# An antibody Fv against a Nudix hydrolase domain

The starting design is an antibody Fv that lies across a helix, two strand segments and neighbouring loops of a Nudix hydrolase domain-containing protein from the Terrabacteria group. All structures and binding outcomes here are computed, and none comes from an assay.

Target: MEVKFYSLSDETRVSCRDMNYGRPFSCQTVEEQVLKFAVIISRADGKWVFCKHKDRNTYEVPGGHREENESILETAKRELYEETGAIEYDLRPVCVYSVIGRTRVNQTGEETFGMLYYAEIRKFEQELYSEIEKVELFEELPEAWTYPDIQPLLIREYLRREARY

Starting design: VH: QVQLVQSGAEVKKPGASVKVSCKAFGYTWTTSISHWVRQAPGQGLEWVGWINVHKGASRYAQKFQGRVTMTRDTSISTAYMELSRLRSDDTAVYYCARPSFLISPEAFYYWGQGTMVTVSS VL: DIQMTQSPSSVSASVGDRVTIACQASQSISSYLNWYQQRPGKAPQLLIYKASNLHSGVPSRFSGSGSGTDFTLTINSLQPEDFATYYCQQMGYRPITFGGGTKLEIK

The two are predicted to dock like this:
């Protein structure tokens, strides 16, 4: 399992490797049509927003696959609504990332690309529209992860960028 | 833009079932949650439930629990509502309606034309 | 359940009049209140969402106001095509509930 991070918006490359994390940055331009999923690191009231799937005892960051004909931004908005009930929020892109290796959501193991977003959520409705049982707010990140090889690294990269680079 | 087109009117006897369809056209990916709302003749609007046409999750109003089933066929962008054990007070126009994630998910932006279901003995 | 109470249940008015329709929620719904217009024999159509936002293509003679429990739909300079029934609705809480409707008749 390998996770790479990319420059976001202007084809400006970030060419760095942080061998302490085992992750290279790619200096490639990644076009929107190759983006297969959106993951939305979310906070509300100063806490981390996580989803618990009905059939699991683990937590995941809100997100999901892009549907046919969606833009990746439309995917992010839809998944936030369906999985968390978020109806008022600020949403911004963080970076493109890729994953190499077989996962529950990537059975071929080929490199697949996603968009990492950040959301500050101000208002939730009570209804959830997917297989998510509940939303839970954590002061500190959970210990039991649905995607332990991927999503902790996404959080780490977000926090690295939040520290103003 | 999304357009919702429903199946034609139905006449049923008490105790039968009816299955109403709602096909979506246009930018259907912006509206994954299909609600159903009914209106008895001369009466107001009553919410029946919803289905996520992509993921298949659903929830029904308590009044209809046990008699309504919502399904979908993603290959033809169609949602279905089936109501069983029909009674005369199920006579109504049945609408499909959908919110939009791009504007505000807390309103029904798109409505089907309605399907009249008449239950008579 | 949140009950939505509309008043009046019907109103007659002339073309050019100003008409006000009230909607009251049994508990606070913040600003998550929608208005629909239903012309005879037609499906409902969204007029206003989140209390005061006009839906695309809705004439500016329609306006909405209120928050909490008390909401108002106003039609300025009533037109013949405004003959319809108007419904308020909340869907921030489940079950989704509608007001009983206000029938607007034009003299």
């Amino acid at each position: 399992m390998e996770v790479k991070f990319y420059s976001l918006s202007d084809e400006t490359r970030v060419s760095c490797r942080d061998m302490n994390y085992g992750r290279p940055f790619s200096c490639q331009t990644v076009e929107e049509q190759v983006l297969k999923f959106a993951v939305i690191i979310s906070r509300a009231d100063g806490k981390w927003v996580f989803c618990k799937h009905k059939d699991r005892n683990t937590y995941e960051v809100p997100g999901g696959h892009r549907e046919e004909n969606e833009s990746i931004l439309e995917t992010a908005k839809r998944e936030l609504y369906e999985e968390t009930g978020a109806i008022e929020y600020d949403l911004r892109p963080v970076c493109v990332y890729s994953v190499i290796g077989r996962t529950r959501v990537n059975q071929t193991g080929e490199e697949t690309f996603g968009m990492l977003y950040y959301a500050e959520i101000r208002k939730f409705e009570q209804e959830l529209y997917s297989e998510i049982e509940k939303v839970e707010l954590f002061e500190e990140l959970p210990e039991a992860w649905t995607y332990p090889d991927i999503q902790p690294l996404l959080i780490r990269e977000y926090l690295r960028r939040e520290a103003r680079y | 833009q999304v357009q919702l087109v429903q199946s034609g009117a139905e006449v049923k006897k008490p105790g039968a079932s009816v299955k109403v369809s709602c096909k979506a056209f246009g930018y259907t990916w912006t509206t994954s949650i299909s609600h159903w709302v009914r209106q008895a003749p001369g009466q107001g609007l009553e919410w029946v439930g919803w289905i996520n046409v992509h993921k298949g999750a659903s929830r029904y109003a308590q009044k209809f629990q046990g008699r309504v089933t919502m399904t979908r066929d993603t290959s033809i962008s169609t949602a279905y509502m089936e109501l069983s054990r029909l009674r005369s007070d199920d006579t109504a126009v049945y609408y499909c309606a959908r919110p939009s994630f791009l504007i505000s998910p807390e309103a029904f932006y798109y409505w089907g034309q309605g399907t009249m279901v008449t239950v008579s003995s | 359940d949140i009950q939505m109470t509309q008043s009046p249940s019907s109103v007659s008015a002339s073309v050019g009049d100003r008409v006000t329709i009230a909607c009251q929620a049994s508990q606070s719904i913040s600003s998550y209140l929608n208005w629909y217009q239903q012309r005879p024999g037609k499906a409902p159509q969204l007029l206003i969402y989140k209390a005061s936002n006009l839906h695309s293509g809705v004439p500016s003679r329609f306006s909405g106001s209120g928050s909490g429990t008390d909401f108002t739909l106003t039609i300025n300079s009533l037109q013949p095509e405004d003959f319809a029934t108007y419904y308020c609705q909340q869907m921030g809480y489940r079950p989704i509930t509608f007001g009983g409707g206000t029938k607007l008749e034009i003299k």

Numbering is sequential along each chain. The site is rich in glutamate. Heavy CDR-H2 spans the target's helical Glu82 and its loop from Glu127 to Ser130, while CDR-H3 covers target Tyr81 and Ile87. CDR-H1 reaches toward target Glu70, and the light chain meets target Glu88, Lys123 and the following loop.

## Target Tyr129 and the helix face

Candidate 1 combines heavy I33L in CDR-H1 with heavy A57T in CDR-H2, and predicted affinity decreases sharply. Beforehand, heavy Ile33 rests on target Tyr129 and heavy Ala57 on target Ser130. The candidate has no reliable pose, so a poor fit of the reshaped side chains against this loop is only a possibility. The start remains the working design.

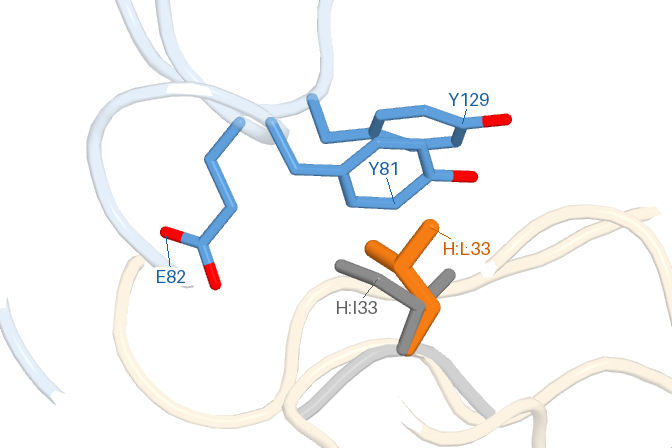
Heavy I33L is overlaid on the earlier pose near target Tyr81, Glu82 and Tyr129, with the old side chain gray, the new one orange and target residues blue. The close-ups each come from a single predicted structure, whose polar contacts are dashed; the text goes by what most predictions agree on, which may be fewer bonds.

Candidate 2 makes heavy F101I and E106S, both in CDR-H3. Predicted affinity increases. Heavy Ile101 keeps the phenylalanine's contacts with target Arg78 and Tyr81 and adds target Lys77. Heavy Ser106 gives up most of the packing on target Ile87 but removes a negative charge beside target Glu125. Elsewhere, light Gly92 gains a backbone hydrogen bond to target Gln126, while heavy Ser32 loses its bond to target Glu82. Better fit, less repulsion or both could explain the result. Both changes enter the working design.

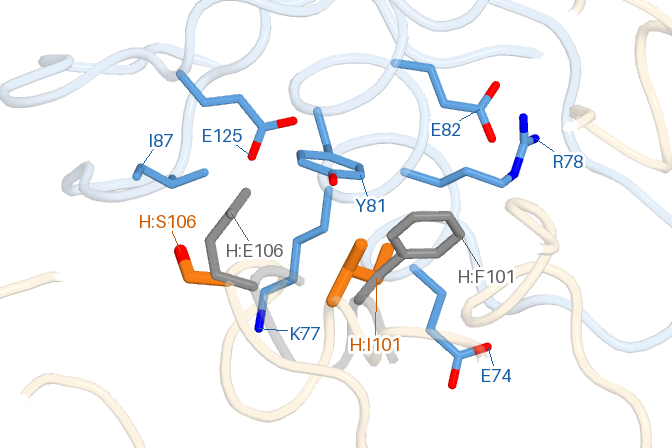
Heavy F101I and E106S are shown with target Lys77, Arg78, Tyr81, Ile87 and Glu125.

With heavy H54D in CDR-H2 and light Y32F in CDR-L1, candidate 3 shows a large decrease in predicted affinity. Heavy His54 hydrogen-bonds to target Glu67, whereas aspartate brings a negative charge close to target Glu67 and Glu82. Light Tyr32 lies against target Ile87, Glu88 and Lys123 and hydrogen-bonds to that glutamate. Phenylalanine lacks the hydroxyl and contacts target Glu125 instead. Repulsion is a plausible cause, though the changes are not separated. Neither is kept.

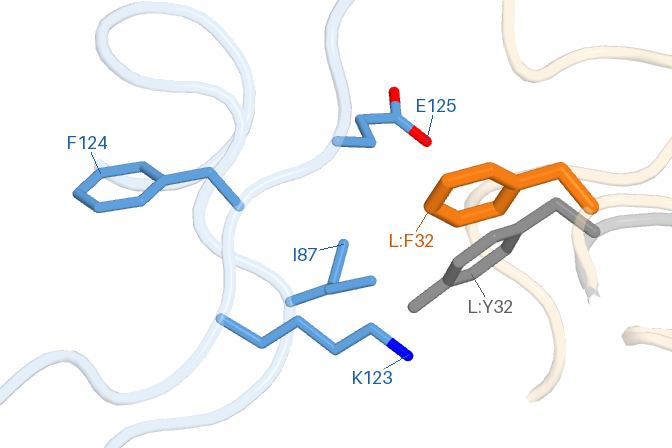
Light Y32F appears near target Ile87, Lys123 and Glu125, with the old binder overlaid on the new pose.

Candidate 4 pairs heavy I101G with light Y93R in CDR-L3, and predicted affinity decreases. Glycine has no side chain to replace the packing of heavy Ile101 on target Lys77, Arg78 and Tyr81. Light Arg93 only grazes target Gln126, on which the tyrosine rests. Lost packing at either position may account for the decrease, and the working design stands.

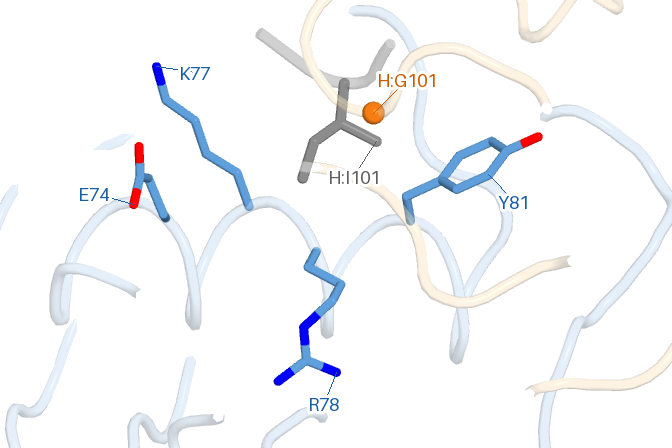
Heavy I101G faces target Glu74, Lys77, Arg78 and Tyr81.

## Around target Glu82 and Glu127

Candidate 5 carries heavy N52S and R59E in CDR-H2, plus light S30N in CDR-L1. Predicted affinity decreases steeply. In the working design, heavy Asn52 hydrogen-bonds to target Glu82 and the backbone of target Tyr129, linking helix and loop. Heavy Arg59 forms a salt bridge with target Glu127, and light Ser30 just brushes target Lys123. The new pose is uncertain, but serine may be too short to make the link, and glutamate would put acid against acid. All three changes are dropped.

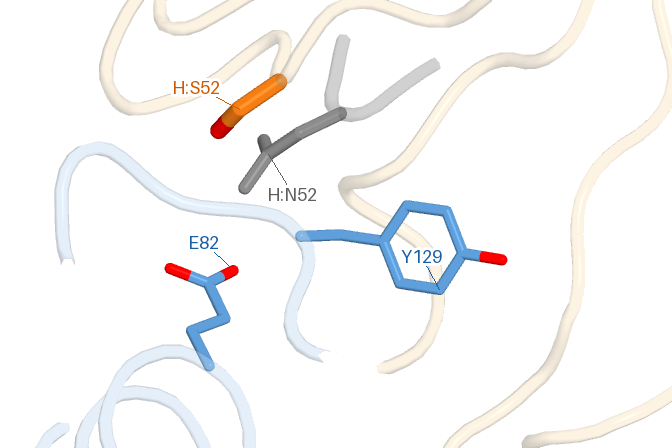
Heavy N52S is shown with target Glu82 and Tyr129.

Heavy K55Y in CDR-H2 and light Y32A make up candidate 6, whose predicted affinity decreases greatly. Heavy Lys55 forms salt bridges with target Glu79 and Glu82, which neutral tyrosine cannot reproduce. Alanine removes the light-chain ring that covers target Ile87 and Lys123. Either loss could matter, although there is no dependable pose to check. The pair is set aside.

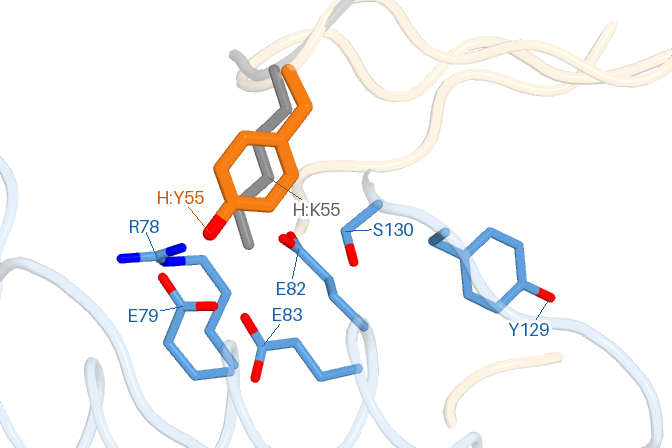
Heavy K55Y is laid onto the earlier pose beside target Arg78, Glu79, Glu82 and Ser130.

Candidate 7 introduces heavy H54Y and K55R, and predicted affinity decreases. Heavy Arg55 preserves the lysine's salt bridges and adds one to target Glu83, but heavy Tyr54 loses the histidine's hold on target Glu67. Heavy Trp50 also loses contact with target Leu128, and light Gly92 its bond to target Gln126. These losses may outweigh the added ion pair. The working design is unchanged.

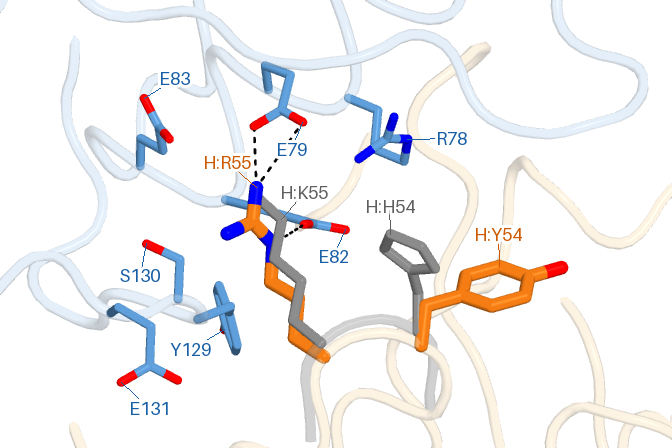
Heavy K55R and H54Y appear with target Glu79, Glu82, Glu83 and Ser130.

Candidate 8 joins heavy S32R in CDR-H1 to heavy A57T. The decrease in predicted affinity is large. Heavy Ser32 hardly reaches the helix, while arginine forms salt bridges with target Glu67 and Glu82 but lies against the positive target Arg78. Heavy Thr57 keeps the contact with target Ser130 and adds a hydrogen bond to the backbone of target Tyr129. These mostly favorable contacts do not explain the result, though crowding or repulsion may contribute. Neither change is retained.

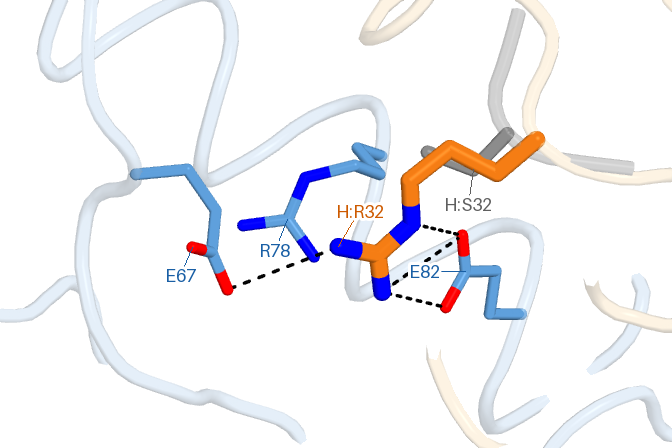
Heavy S32R sits among target Glu67, Arg78 and Glu82.

In candidate 9, heavy W50K in CDR-H2 accompanies heavy I101W, and predicted affinity decreases markedly. Heavy Trp50 lies along target Glu127, Leu128 and Tyr129 and hydrogen-bonds to the glutamate. Lysine offers a complementary charge but no broad ring, while tryptophan may be too bulky where heavy Ile101 meets the helix. Without a trustworthy pose, both remain inferences. The changes are discarded.

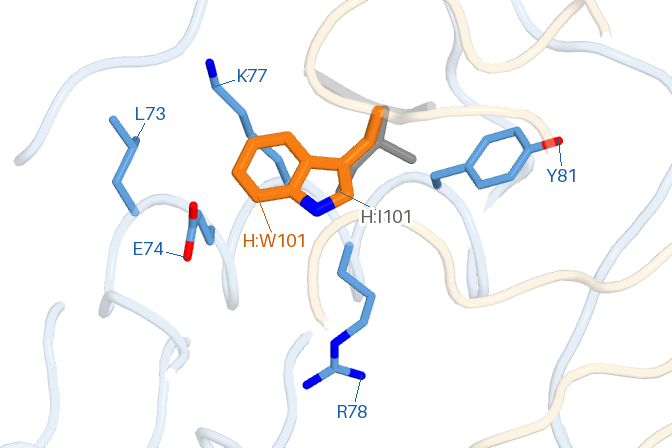
Heavy I101W is superimposed on the earlier pose by target Glu74, Lys77, Arg78 and Tyr81.

Candidate 10, with heavy N52Y and K55D, has greatly decreased predicted affinity and is not carried forward. Its placement is unresolved. A large ring probably cannot reproduce the hydrogen bonds of heavy Asn52 to target Glu82 and Tyr129, and aspartate would face target Glu79 and Glu82 with their own charge in place of the lysine's opposite one.

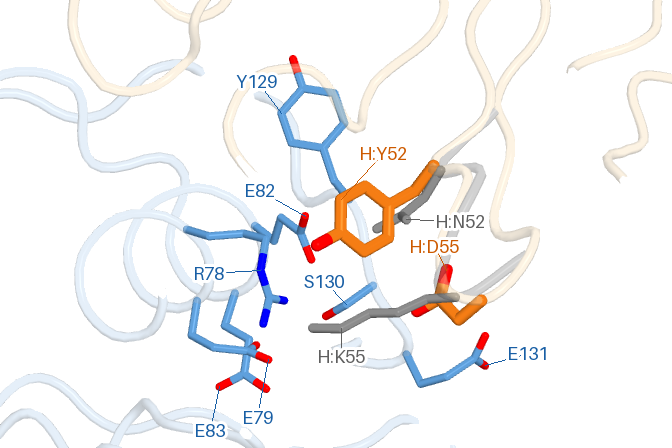
Heavy K55D and N52Y are overlaid on the earlier pose near target Glu79, Glu82, Tyr129 and Ser130.

Candidate 11 brings together heavy S32D, N52W and, in CDR-H3, P105K. Predicted affinity decreases sharply, and no convincing pose emerges. Judging from the old contacts, aspartate adds an acid near target Glu82, tryptophan removes the asparagine's helix-to-loop link, and flexible lysine replaces a compact proline seated on target Tyr81 and Ile87. Any of these could contribute, and none is kept.

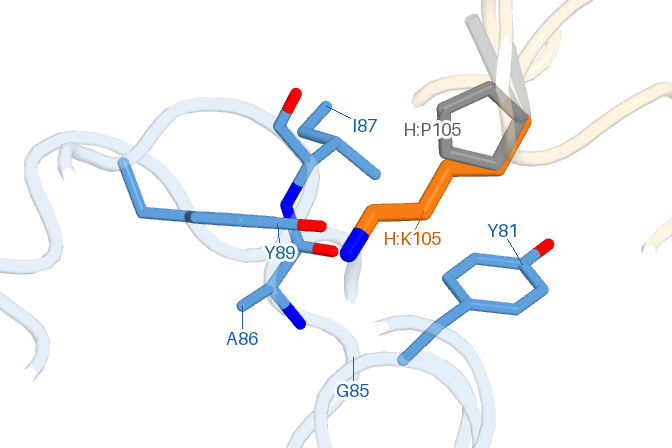
Heavy P105K is placed on the earlier pose beside target Tyr81, Ala86 and Ile87.

## The flanks at target Glu70 and Lys123

Candidate 12 combines heavy W29S in CDR-H1 with light S30E, and predicted affinity increases. Heavy Trp29 leans on target Glu70 and Arg78, whereas the small serine hydrogen-bonds to target Glu70 and touches target Glu67. Light Glu30 turns a marginal contact with target Lys123 into a salt bridge. Heavy Ser32 also regains its bond to target Glu82. Both new side chains appear to suit their charged neighbours, so neither takes sole credit. Both join the working design.

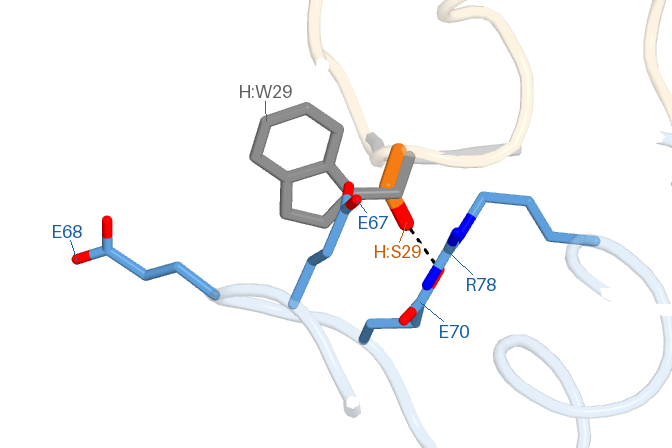
Heavy W29S is shown with target Glu67, Glu70 and Arg78.

For candidate 13, with heavy S100D and L102P in CDR-H3 and light Y32F, predicted affinity increases. Heavy position 100 has no lasting target contact before or after. Heavy Pro102 merely skims target Lys77, where leucine packs against both target Glu74 and Lys77. Light Phe32 stays on target Ile87 and Lys123 without the hydrogen bond to target Glu88. These contacts do not explain the gain. An effect on loop shape is possible, and heavy His35 now meets target Tyr129. All three changes are kept. The tolerance of light Y32F here suggests that heavy H54D is the larger liability in candidate 3.

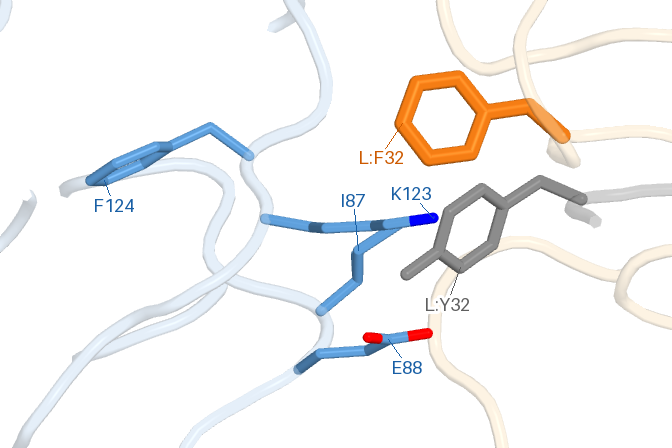
Light Y32F appears beside target Ile87, Glu88 and Lys123.

Candidate 14 makes heavy P102M, light F32Y and, in CDR-L3, light G92L. Predicted affinity is essentially unchanged. Heavy Met102 packs against target Glu74 and Lys77, and light Tyr32 restores the bond to target Glu88. Light Leu92 keeps the backbone bond to target Gln126 while adding contact with target Lys123 and Glu125. Losses elsewhere, including the bond from heavy Ser106 to target Glu125, may offset these additions. The working design stays as it is.

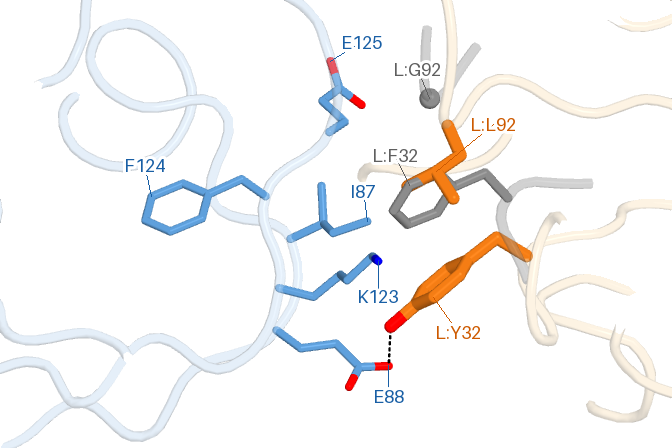
Light F32Y and G92L are shown with target Ile87, Glu88, Lys123 and Glu125.

## The whole interface

Candidate 13 ranks best, with predicted affinity far above that of the start. It carries heavy W29S, S100D, F101I, L102P and E106S, with light S30E and Y32F.

Final design: VH: QVQLVQSGAEVKKPGASVKVSCKAFGYTSTTSISHWVRQAPGQGLEWVGWINVHKGASRYAQKFQGRVTMTRDTSISTAYMELSRLRSDDTAVYYCARPDIPISPSAFYYWGQGTMVTVSS VL: DIQMTQSPSSVSASVGDRVTIACQASQSIESFLNWYQQRPGKAPQLLIYKASNLHSGVPSRFSGSGSGTDFTLTINSLQPEDFATYYCQQMGYRPITFGGGTKLEIK

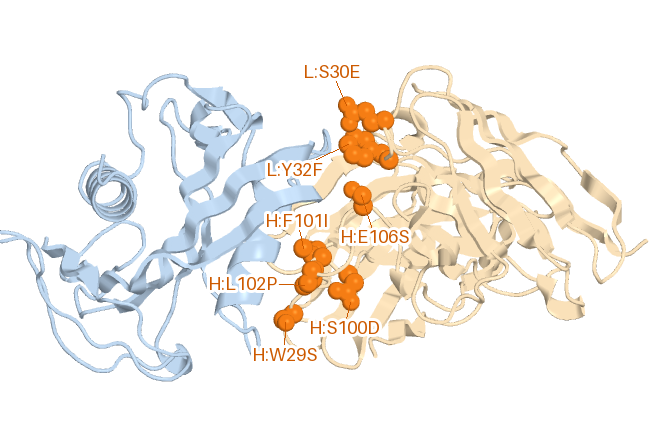
The final complex has the target in pale blue and the binder in pale orange, with side chains that differ from the start as orange spheres.

The predictions favor an intact CDR-H2: heavy Trp50 spread over the target's Glu127 to Tyr129 loop, compact heavy Asn52 linking that loop to target Glu82, and heavy His54 beside target Glu67. Positive heavy Lys55 pairs with target Glu79 and Glu82, and heavy Arg59 with target Glu127. Nearby, the favored designs keep heavy Ile33 and small residues at heavy 32 and 57.

They also favor moderate hydrophobic side chains at heavy 101 and 105 around target Tyr81, an aromatic ring at light 32 over target Ile87, and small polar residues at heavy 29 and 106. An acid at light 30 is compatible, although its salt bridge is not evident in the final model.

Since every candidate combines changes, these preferences are inferred. The predictions argue against acids facing the target's glutamates, bulky replacements at heavy 32 or 52, and either glycine or tryptophan at heavy 101. Extra contacts alone do not reliably increase predicted affinity.